Scientist: A glutamate near the target's C-terminus is surrounded by heavy-chain residues in our starting antibody Fv. The target is a Peptidase S12 Pab87-related C-terminal domain-containing protein from Roseivirga.

Its sequence is: MKTNQKQQTIRVSLFTLIAIALFQFGGQAQSKQEQGITVPKKTMKAYVGSYEMQKDTFLKIEIEKNNLQAVGPDEKVYELVPITNSRFFLKAFGVDIEFVKNDKDKITKLLMIREDGQQLEAIRVDED

The starting Fv is: VH: QITLKESGPTLVKPTQTLTLTCTVSGFRLSLYVIHWIRQPPGKALEWLGVIYLNGKKYYNAAFMSRLTITKDNSKNQVVLTMNNMDPVDTATYYCAREKDEIQAAAYWGQGTLVTVSS VL: DIQMTQSPSSLSASVGDRVTITCKASQDIGEELAWYQQKPGKAPKLLIYDADNRATGVPDRFSGSGYGTDFTFTISSLQPEDIATYFCQQYYEDPRTFGQGTKLEIK

Folding the sequences together gives this model.
């Protein structure tokens, strides 16, 4: 269940990766407010892109009608509820997503953060 | 090497159904938003509709009753169907893609002129 | 639907001139306005997005400004290759809508 499980399961799908993270670490979906705060659309636009969770496994962040959403390798769309301007609740899996800037004020990655503080990093892929 | 290419008939008779296919390459269709836009000769661009990553569609109300947009991610194709064509529907038809962070249409196909003969 | 009204519908200017085109939205669209250049027989090319940001590879002579309902597109020093029709477009809400275009000619 330890190291070998992590490697194999992480390469399957977003749903499987998140489910194993929640299961193995005993995390429960954190109860969050349904609406979240208001985040400026310009701020959310900066987050749109593809983030590599592991080789050839991507989480796509997108906007539809002023709502930020995550699209997994399964092509399912998951709601993101804003907690702060840079931190969102991935409601379907009970984890937080934090967008992280580099020294040049550009978004370079996101963190998936469990209730117990454990993290999975996804590196932003340059388009083109 | 991002490309979009519109294909389909260039001549359609009034009342017939137009089917145009946008074939894309250089990106995964499942990860990007695709628009259909047309331009009658010598006139302004007209937005027809959009299909989002989850397959949700929005149509211009002026065309909603006769317009369908579908996609097949495995074939890298987005399909426009417009029923009951009329000579006023003569236009160059474009498909276009948004770029990340830019919700405007950053990548355009070359367009295909569709003539509706009366 | 949000109407986009461009002004002027056509204009003629000399090489080196400063050219200004305006676009007015029928309601507040924030900054969600783009400017396109279209040369005869070609697809539109995105020049400006979010009112004032140049797209990649677009020369510095092209600029935009505005917020809310009133937007301006400027070519600081007109070049011969800038002969085209220019369109604004809002993408604040669907249906996305375009201005009627401004045909720019060189004297």
């Amino acid at each position: 269940m330890k190291t070998n499980q992590k490697q194999q399961t992480i390469r399957v799908s977003l749903f499987t990766l998140i489910a194993i993270a929640l299961f193995q670490f005993g995390g429960q979906a954190q109860s969050k407010q349904e609406q979240g705060i208001t985040v400026p659309k310009k701020t959310m636009k900066a987050y749109v892109g593809s983030y590599e969770m592991q080789k050839d496994t991507f989480l796509k962040i997108e906007i539809e009608k002023n709502n930020l959403q995550a699209v997994g390798p399964d092509e399912k769309v998951y709601e993101l509820v804003p907690i702060t301007n840079s931190r969102f609740f991935l409601k379907a899996f009970g984890v937080d997503i934090e967008f992280v800037k580099n020294d040049k004020d550009k978004i370079t990655k996101l963190l998936m953060i469990r209730e117990d503080g454990q993290q999975l990093e996804a590196i932003r892929v340059d388009e083109d | 090497q991002i490309t979009l290419k519109e294909s389909g008939p260039t001549l359609v008779k009034p009342t017939q159904t137009l089917t145009l296919t946008c074939t894309v390459s250089g990106f995964r269709l499942s990860l990007y938003v695709i628009h259909w836009i047309r331009q009658p000769p010598g006139k302004a661009l007209e937005w027809l509709g959009v299909i989002y990553l989850n397959g949700k569609k929005y149509y211009n109300a002026a065309f909603m009753s006769r317009l369908t947009i579908t996609k097949d991610n495995s074939k890298n194709q987005v399909v426009l169907t417009m029923n009951n064509m009329d000579p006023v529907d003569t236009a160059t038809y474009y498909c276009a893609r948004e770029k990340d962070e830019i919700q405007a249409a950053a990548y355009w196909g070359q367009g295909t002129l569709v003539t509706v003969s009366s | 639907d949000i109407q986009m009204t461009q002004s002027p519908s056509s204009l003629s200017a000399s090489v080196g001139d400063r050219v200004t085109i305006t676009c007015k939205a029928s309601q507040d669209i924030g900054e969600e306005l783009a400017w396109y250049q279209q040369k005869p027989g070609k697809a539109p090319k995105l020049l400006i997005y979010d009112a004032d940001n140049r797209a990649t590879g677009v020369p510095d002579r092209f600029s935009g400004s505005g917020y809310g309902t009133d937007f301006t597109f400027t070519i600081s020093s007109l070049q011969p290759e800038d002969i085209a029709t220019y369109f604004c477009q809002q993408y604040y809400e669907d249906p996305r809508t375009f201005g009627q275009g401004t045909k720019l000619e060189i004297k």

Colleague: That is target E127, which meets heavy Y32, R97, K99 and D100. Numbering is sequential along each chain, and residues not marked heavy or light belong to the target. All structures and outcomes here are computed rather than measured, so real binding may differ.

Scientist: Each trial mutates the best design so far, the parent. How does heavy Y58D compare with the start in affinity?

Colleague: Predicted affinity matches closely, so the parent stays. This CDR-H2 tyrosine hydrogen-bonds to E64 and rests against K65. Aspartate trades both contacts for a salt bridge to K65, apparently an even exchange.

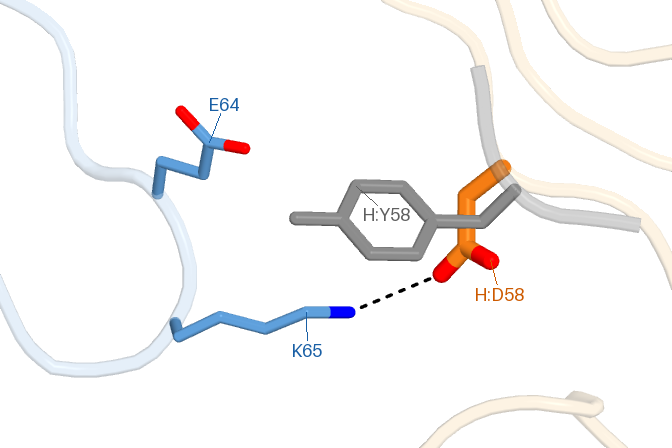
Heavy Y58D beside E64 and K65, with the old side chain gray, the new one orange and target residues blue. Dashes in these pictures mark polar contacts in a single prediction; some don't hold up in repeat predictions, and the text doesn't count them.

Scientist: Does heavy N54G make the antibody less effective at binding?

Colleague: No, it is predicted to be far more effective, and becomes the parent. Asparagine lies against V77, which glycine only grazes, and the bridge from heavy K56 to E64 disappears. Those losses don't explain the gain, though glycine may let CDR-H2 bend more comfortably.

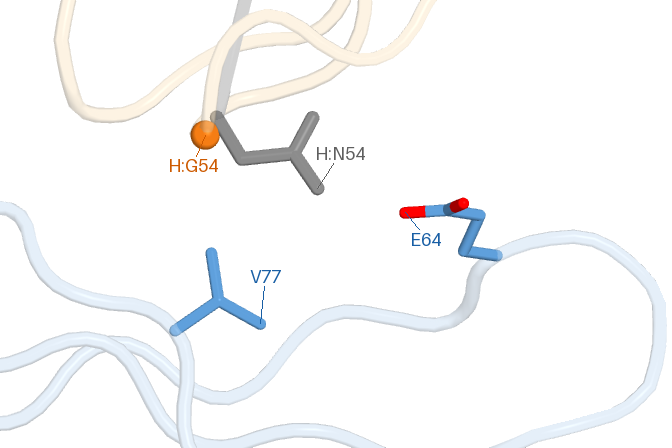
Heavy N54G beside target E64 and V77.

Scientist: Is binding diminished with heavy G54F?

Colleague: Yes, predicted binding is greatly diminished, so glycine stays. Glycine hardly reaches V77, and phenylalanine cannot be placed reliably. The rigid ring may not fit, but no contacts confirm that.

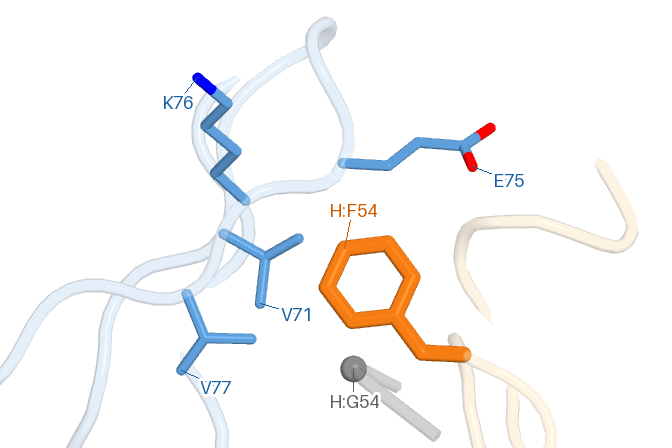
Heavy G54F with target V71, E75, K76 and V77.

Scientist: Does light E32D make the association less stable?

Colleague: Yes, the modelled association is less stable, and glutamate stays. Both acids bridge from CDR-L1 to the helical K41 and K45, but aspartate, one methylene shorter, no longer packs against K41. That may be the cost.

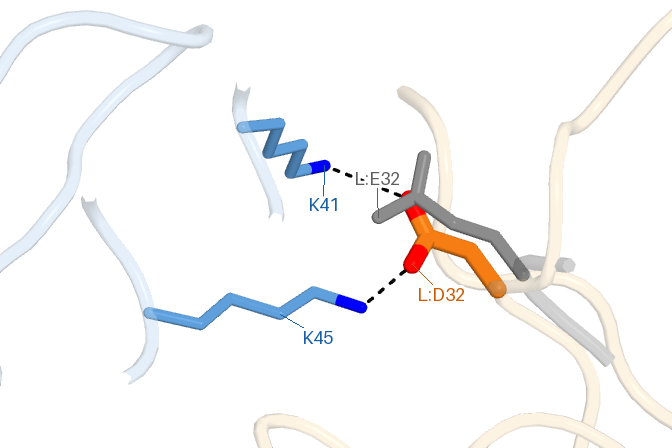
Light E32D beside target K41 and K45.

Scientist: Where does heavy G54E land relative to the parent?

Colleague: On par in the predictions, so glycine remains. Glutamate restores packing with V77 but approaches the similarly charged E64, while heavy S30 and Q103 lose packing elsewhere. These effects may cancel, which suggests that size alone doesn't govern this position.

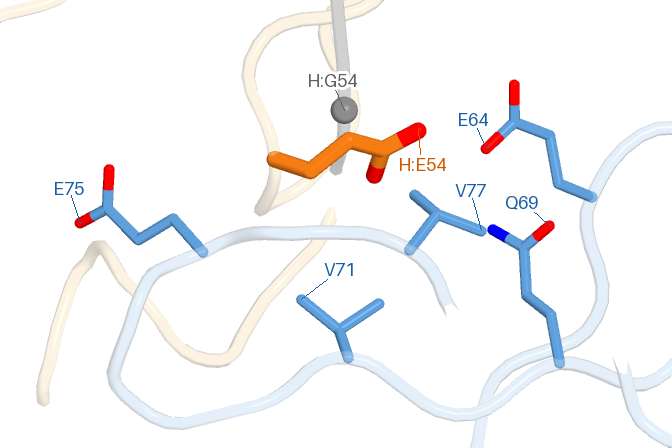
Heavy G54E with target E64, V71 and V77.

Scientist: How does light Y91F compare in affinity?

Colleague: It is expected to fall short, and is dropped. This CDR-L3 tyrosine brushes K41 and K45, and phenylalanine only K45. Heavy-chain salt bridges appear elsewhere, but heavy Y52 and Y58 lose packing with E64, and light D94 its bridge to K65. Removing the hydroxyl may shift how the antibody sits.

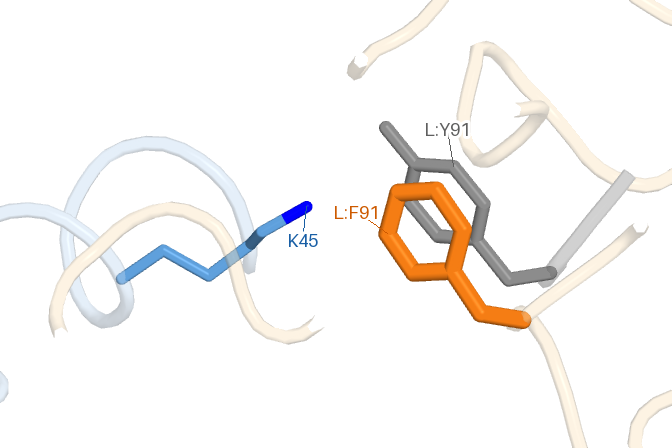
Light Y91F beside target K45.

Scientist: Does heavy Y32P render binding less effective?

Colleague: Yes, far less effective by prediction, so the parent stands. Tyrosine leans on E127, while the proline variant has no dependable structure to inspect. Proline restricts the backbone and lacks an amide hydrogen, so it may distort CDR-H1.

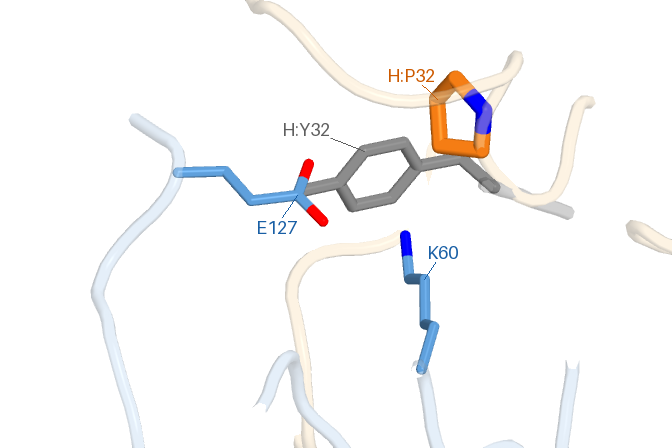
Heavy Y32P with target K60 and E127.

Scientist: Is binding diminished in the heavy Y107L variant?

Colleague: Yes, computed binding drops sharply, and tyrosine stays. It only skims E127, and leucine makes no lasting target contact, yet heavy E101 loses its packing with A46 and its bridge to R124. The ring probably supports the shape of CDR-H3.

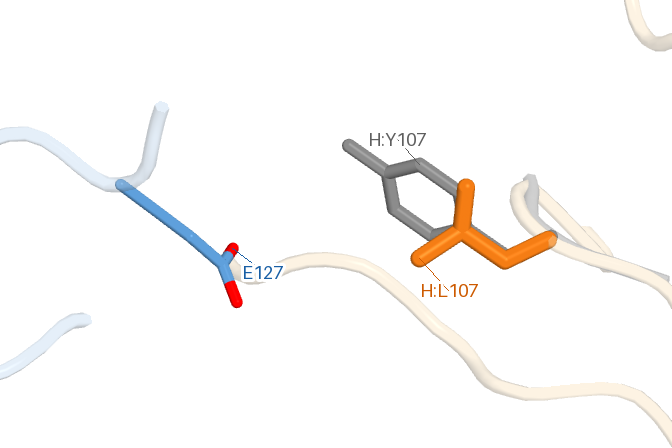
Heavy Y107L near target E127.

Scientist: Does heavy L53V destabilize the association?

Colleague: No, the predicted association becomes more stable, and this is the new parent. Valine keeps leucine's packing against K60, E62 and V71 and adds a backbone hydrogen bond to E62. The shorter side chain may let CDR-H2 settle closer. Some neighboring packing shifts, heavy R28 gains a bridge to D56, and heavy E98 no longer sits close to the like-charged E62.

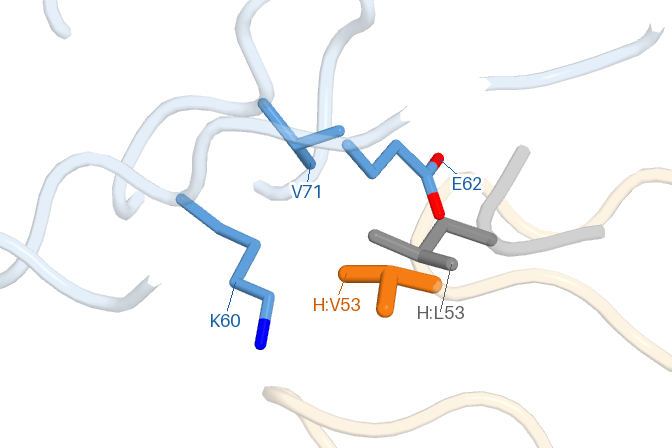
Heavy L53V beside target K60, E62 and V71.

Scientist: Where does heavy D100L land?

Colleague: Far below the parent in predicted binding, so it is discarded. This CDR-H3 aspartate sits against V48 and G49 and bridges to K60. Leucine keeps only the packing and backbone hydrogen bond with E127. Removing an acid from beside E127 apparently cannot repay those losses.

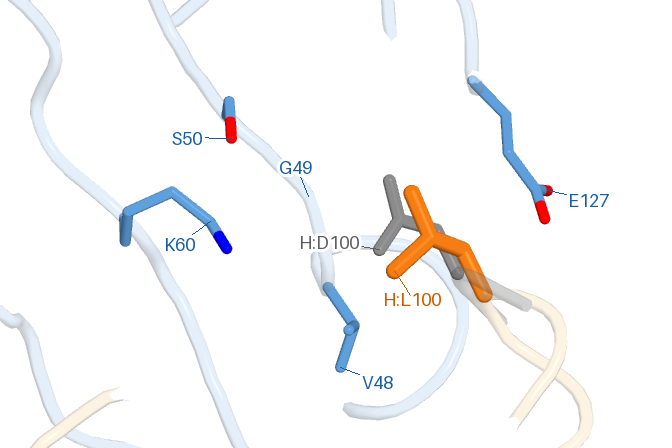
Heavy D100L with target V48, G49, K60 and E127.

Scientist: How does light E32D compare in affinity on the current parent?

Colleague: The predictions match closely, and glutamate is retained. Aspartate keeps both salt bridges and, this time, the packing against K41, while giving up packing against K45. Light E31 and D50 gain contacts with K45, which may compensate. A mutation's effect can depend on its parent.

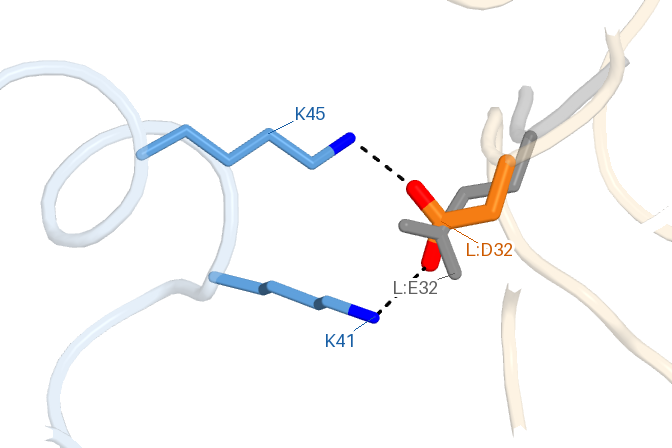
Light E32D with target K41 and K45.

Scientist: Does heavy Q103L make binding less effective?

Colleague: No, it is modelled as more effective, and is carried forward. Glutamine at this CDR-H3 position scarcely meets K41, K45 and I63, whereas leucine nestles against K45 and I63. A nonpolar side chain plausibly suits isoleucine and lysine's hydrocarbon stem. Heavy E101 also gains packing with R124, and light E31 a bridge to K45.

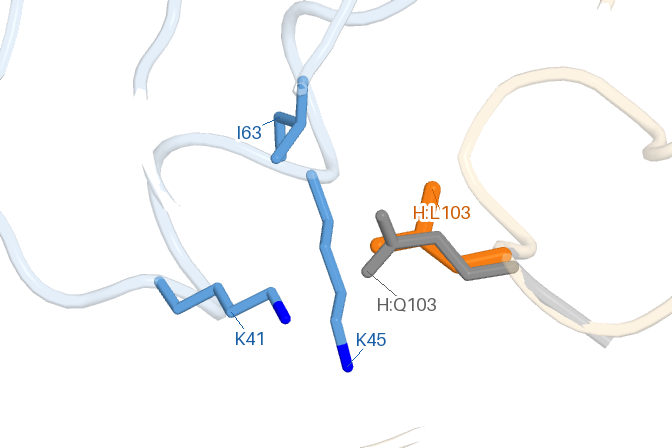
Heavy Q103L beside target K41, K45 and I63.

Scientist: Is binding diminished with heavy R97H?

Colleague: Yes, the predicted loss is large, so arginine stays. It forms a salt bridge from CDR-H3 to E127, which histidine hardly contacts. Histidine is shorter and mostly uncharged at neutral pH, so it probably lacks both the reach and the charge.

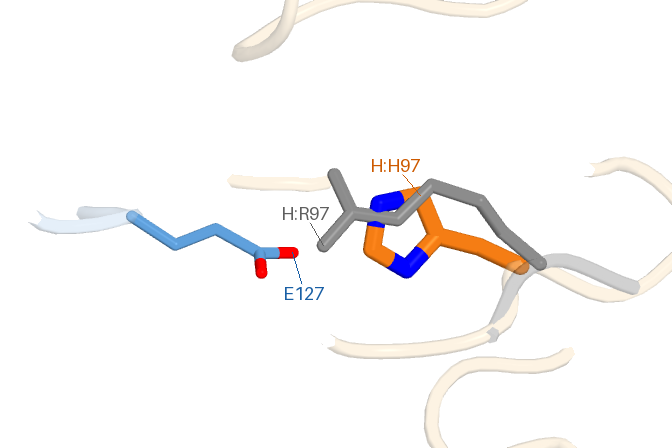
Heavy R97H beside target E127.

Scientist: Does heavy Y32N make the complex less stable?

Colleague: No, computed stability is about the same, and the parent is unchanged. A hydrogen bond to E127 replaces the ring's packing, while other packing is both gained and lost. An aromatic ring therefore seems optional, consistent with proline's problem lying in the backbone.

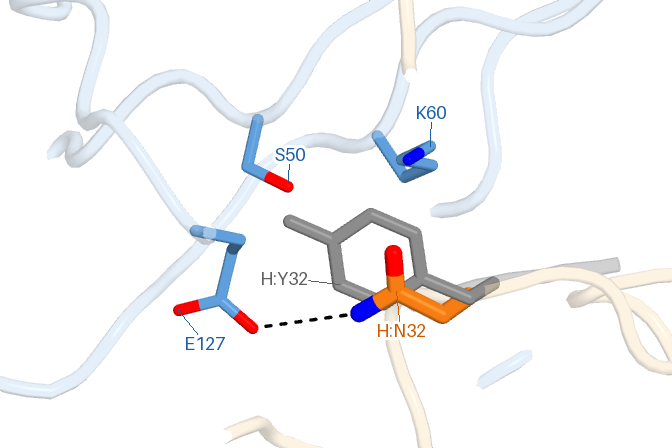
Heavy Y32N with target S50, K60 and E127.

Scientist: Where does heavy K99Y land relative to the parent?

Colleague: Below it in the predictions, so lysine stays. Both residues lie against E127 from CDR-H3, so the contacts don't explain the difference. A positive charge may simply suit the acidic E127 and D128 better.

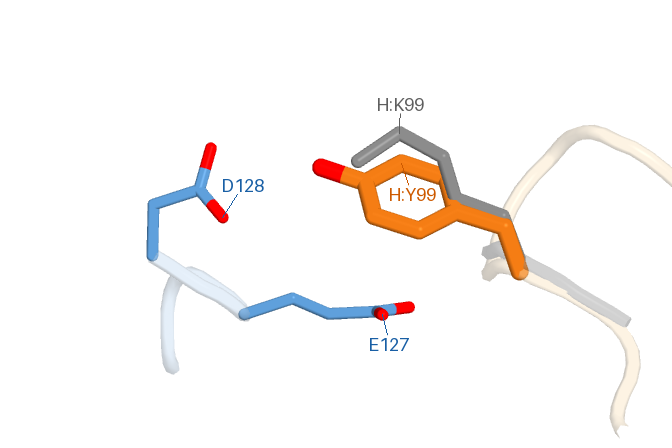
Heavy K99Y beside target E127 and D128.

Scientist: How does heavy E101N compare in affinity?

Colleague: Its predicted affinity falls short, and glutamate remains. That CDR-H3 acid packs against K45, A46 and R124 and bridges to R124. Asparagine instead hydrogen-bonds to R124 and the backbone of K45 and A46, which seems worth less than the charge pair and packing together.

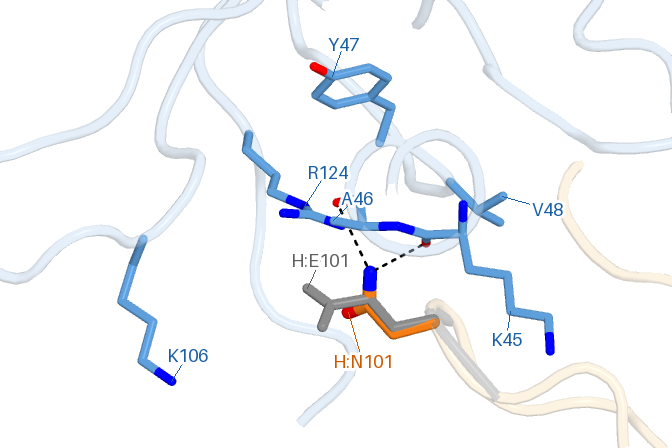
Heavy E101N with target K45, A46 and R124.

Scientist: Which design is best overall?

Colleague: The one carrying heavy L53V, N54G and Q103L. It is predicted to bind far better than the start, with a confidently modelled interface.

Its sequence is: VH: QITLKESGPTLVKPTQTLTLTCTVSGFRLSLYVIHWIRQPPGKALEWLGVIYVGGKKYYNAAFMSRLTITKDNSKNQVVLTMNNMDPVDTATYYCAREKDEILAAAYWGQGTLVTVSS VL: DIQMTQSPSSLSASVGDRVTITCKASQDIGEELAWYQQKPGKAPKLLIYDADNRATGVPDRFSGSGYGTDFTFTISSLQPEDIATYFCQQYYEDPRTFGQGTKLEIK

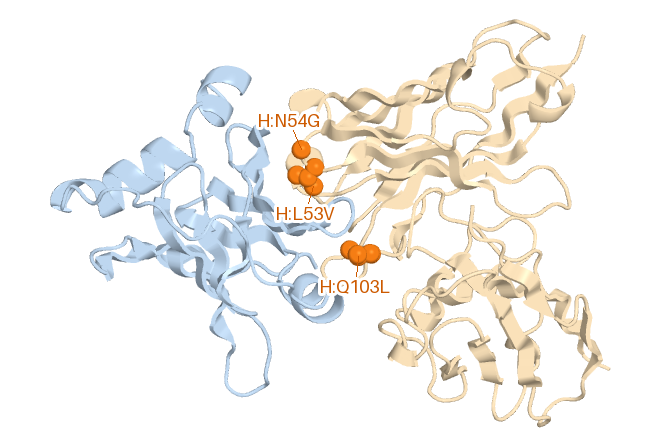
The final complex, with the target pale blue, the antibody pale orange and side chains that differ from the start as orange spheres.

Scientist: What does this target want from a binder?

Colleague: The predictions favor matched charges: arginine at heavy 97 for E127, aspartate at heavy 100 for K60, glutamate at heavy 101 for R124, and lysine at heavy 99 near the acidic tail. Light E31, E32 and D50 answer K45, with light E32 also reaching K41.

Around those charges, they favor valine at heavy 53 against K60, E62 and V71, and leucine at heavy 103 against K45 and I63. Heavy 54 does well with glycine or glutamate, heavy 32 with tyrosine or asparagine, and heavy 58 with tyrosine or aspartate.

They argue against neutralizing those charged CDR-H3 positions, putting proline at heavy 32, or using phenylalanine or asparagine at heavy 54. They also favor keeping the tyrosines at heavy 107 and light 91, which make little target contact but may position the residues that do.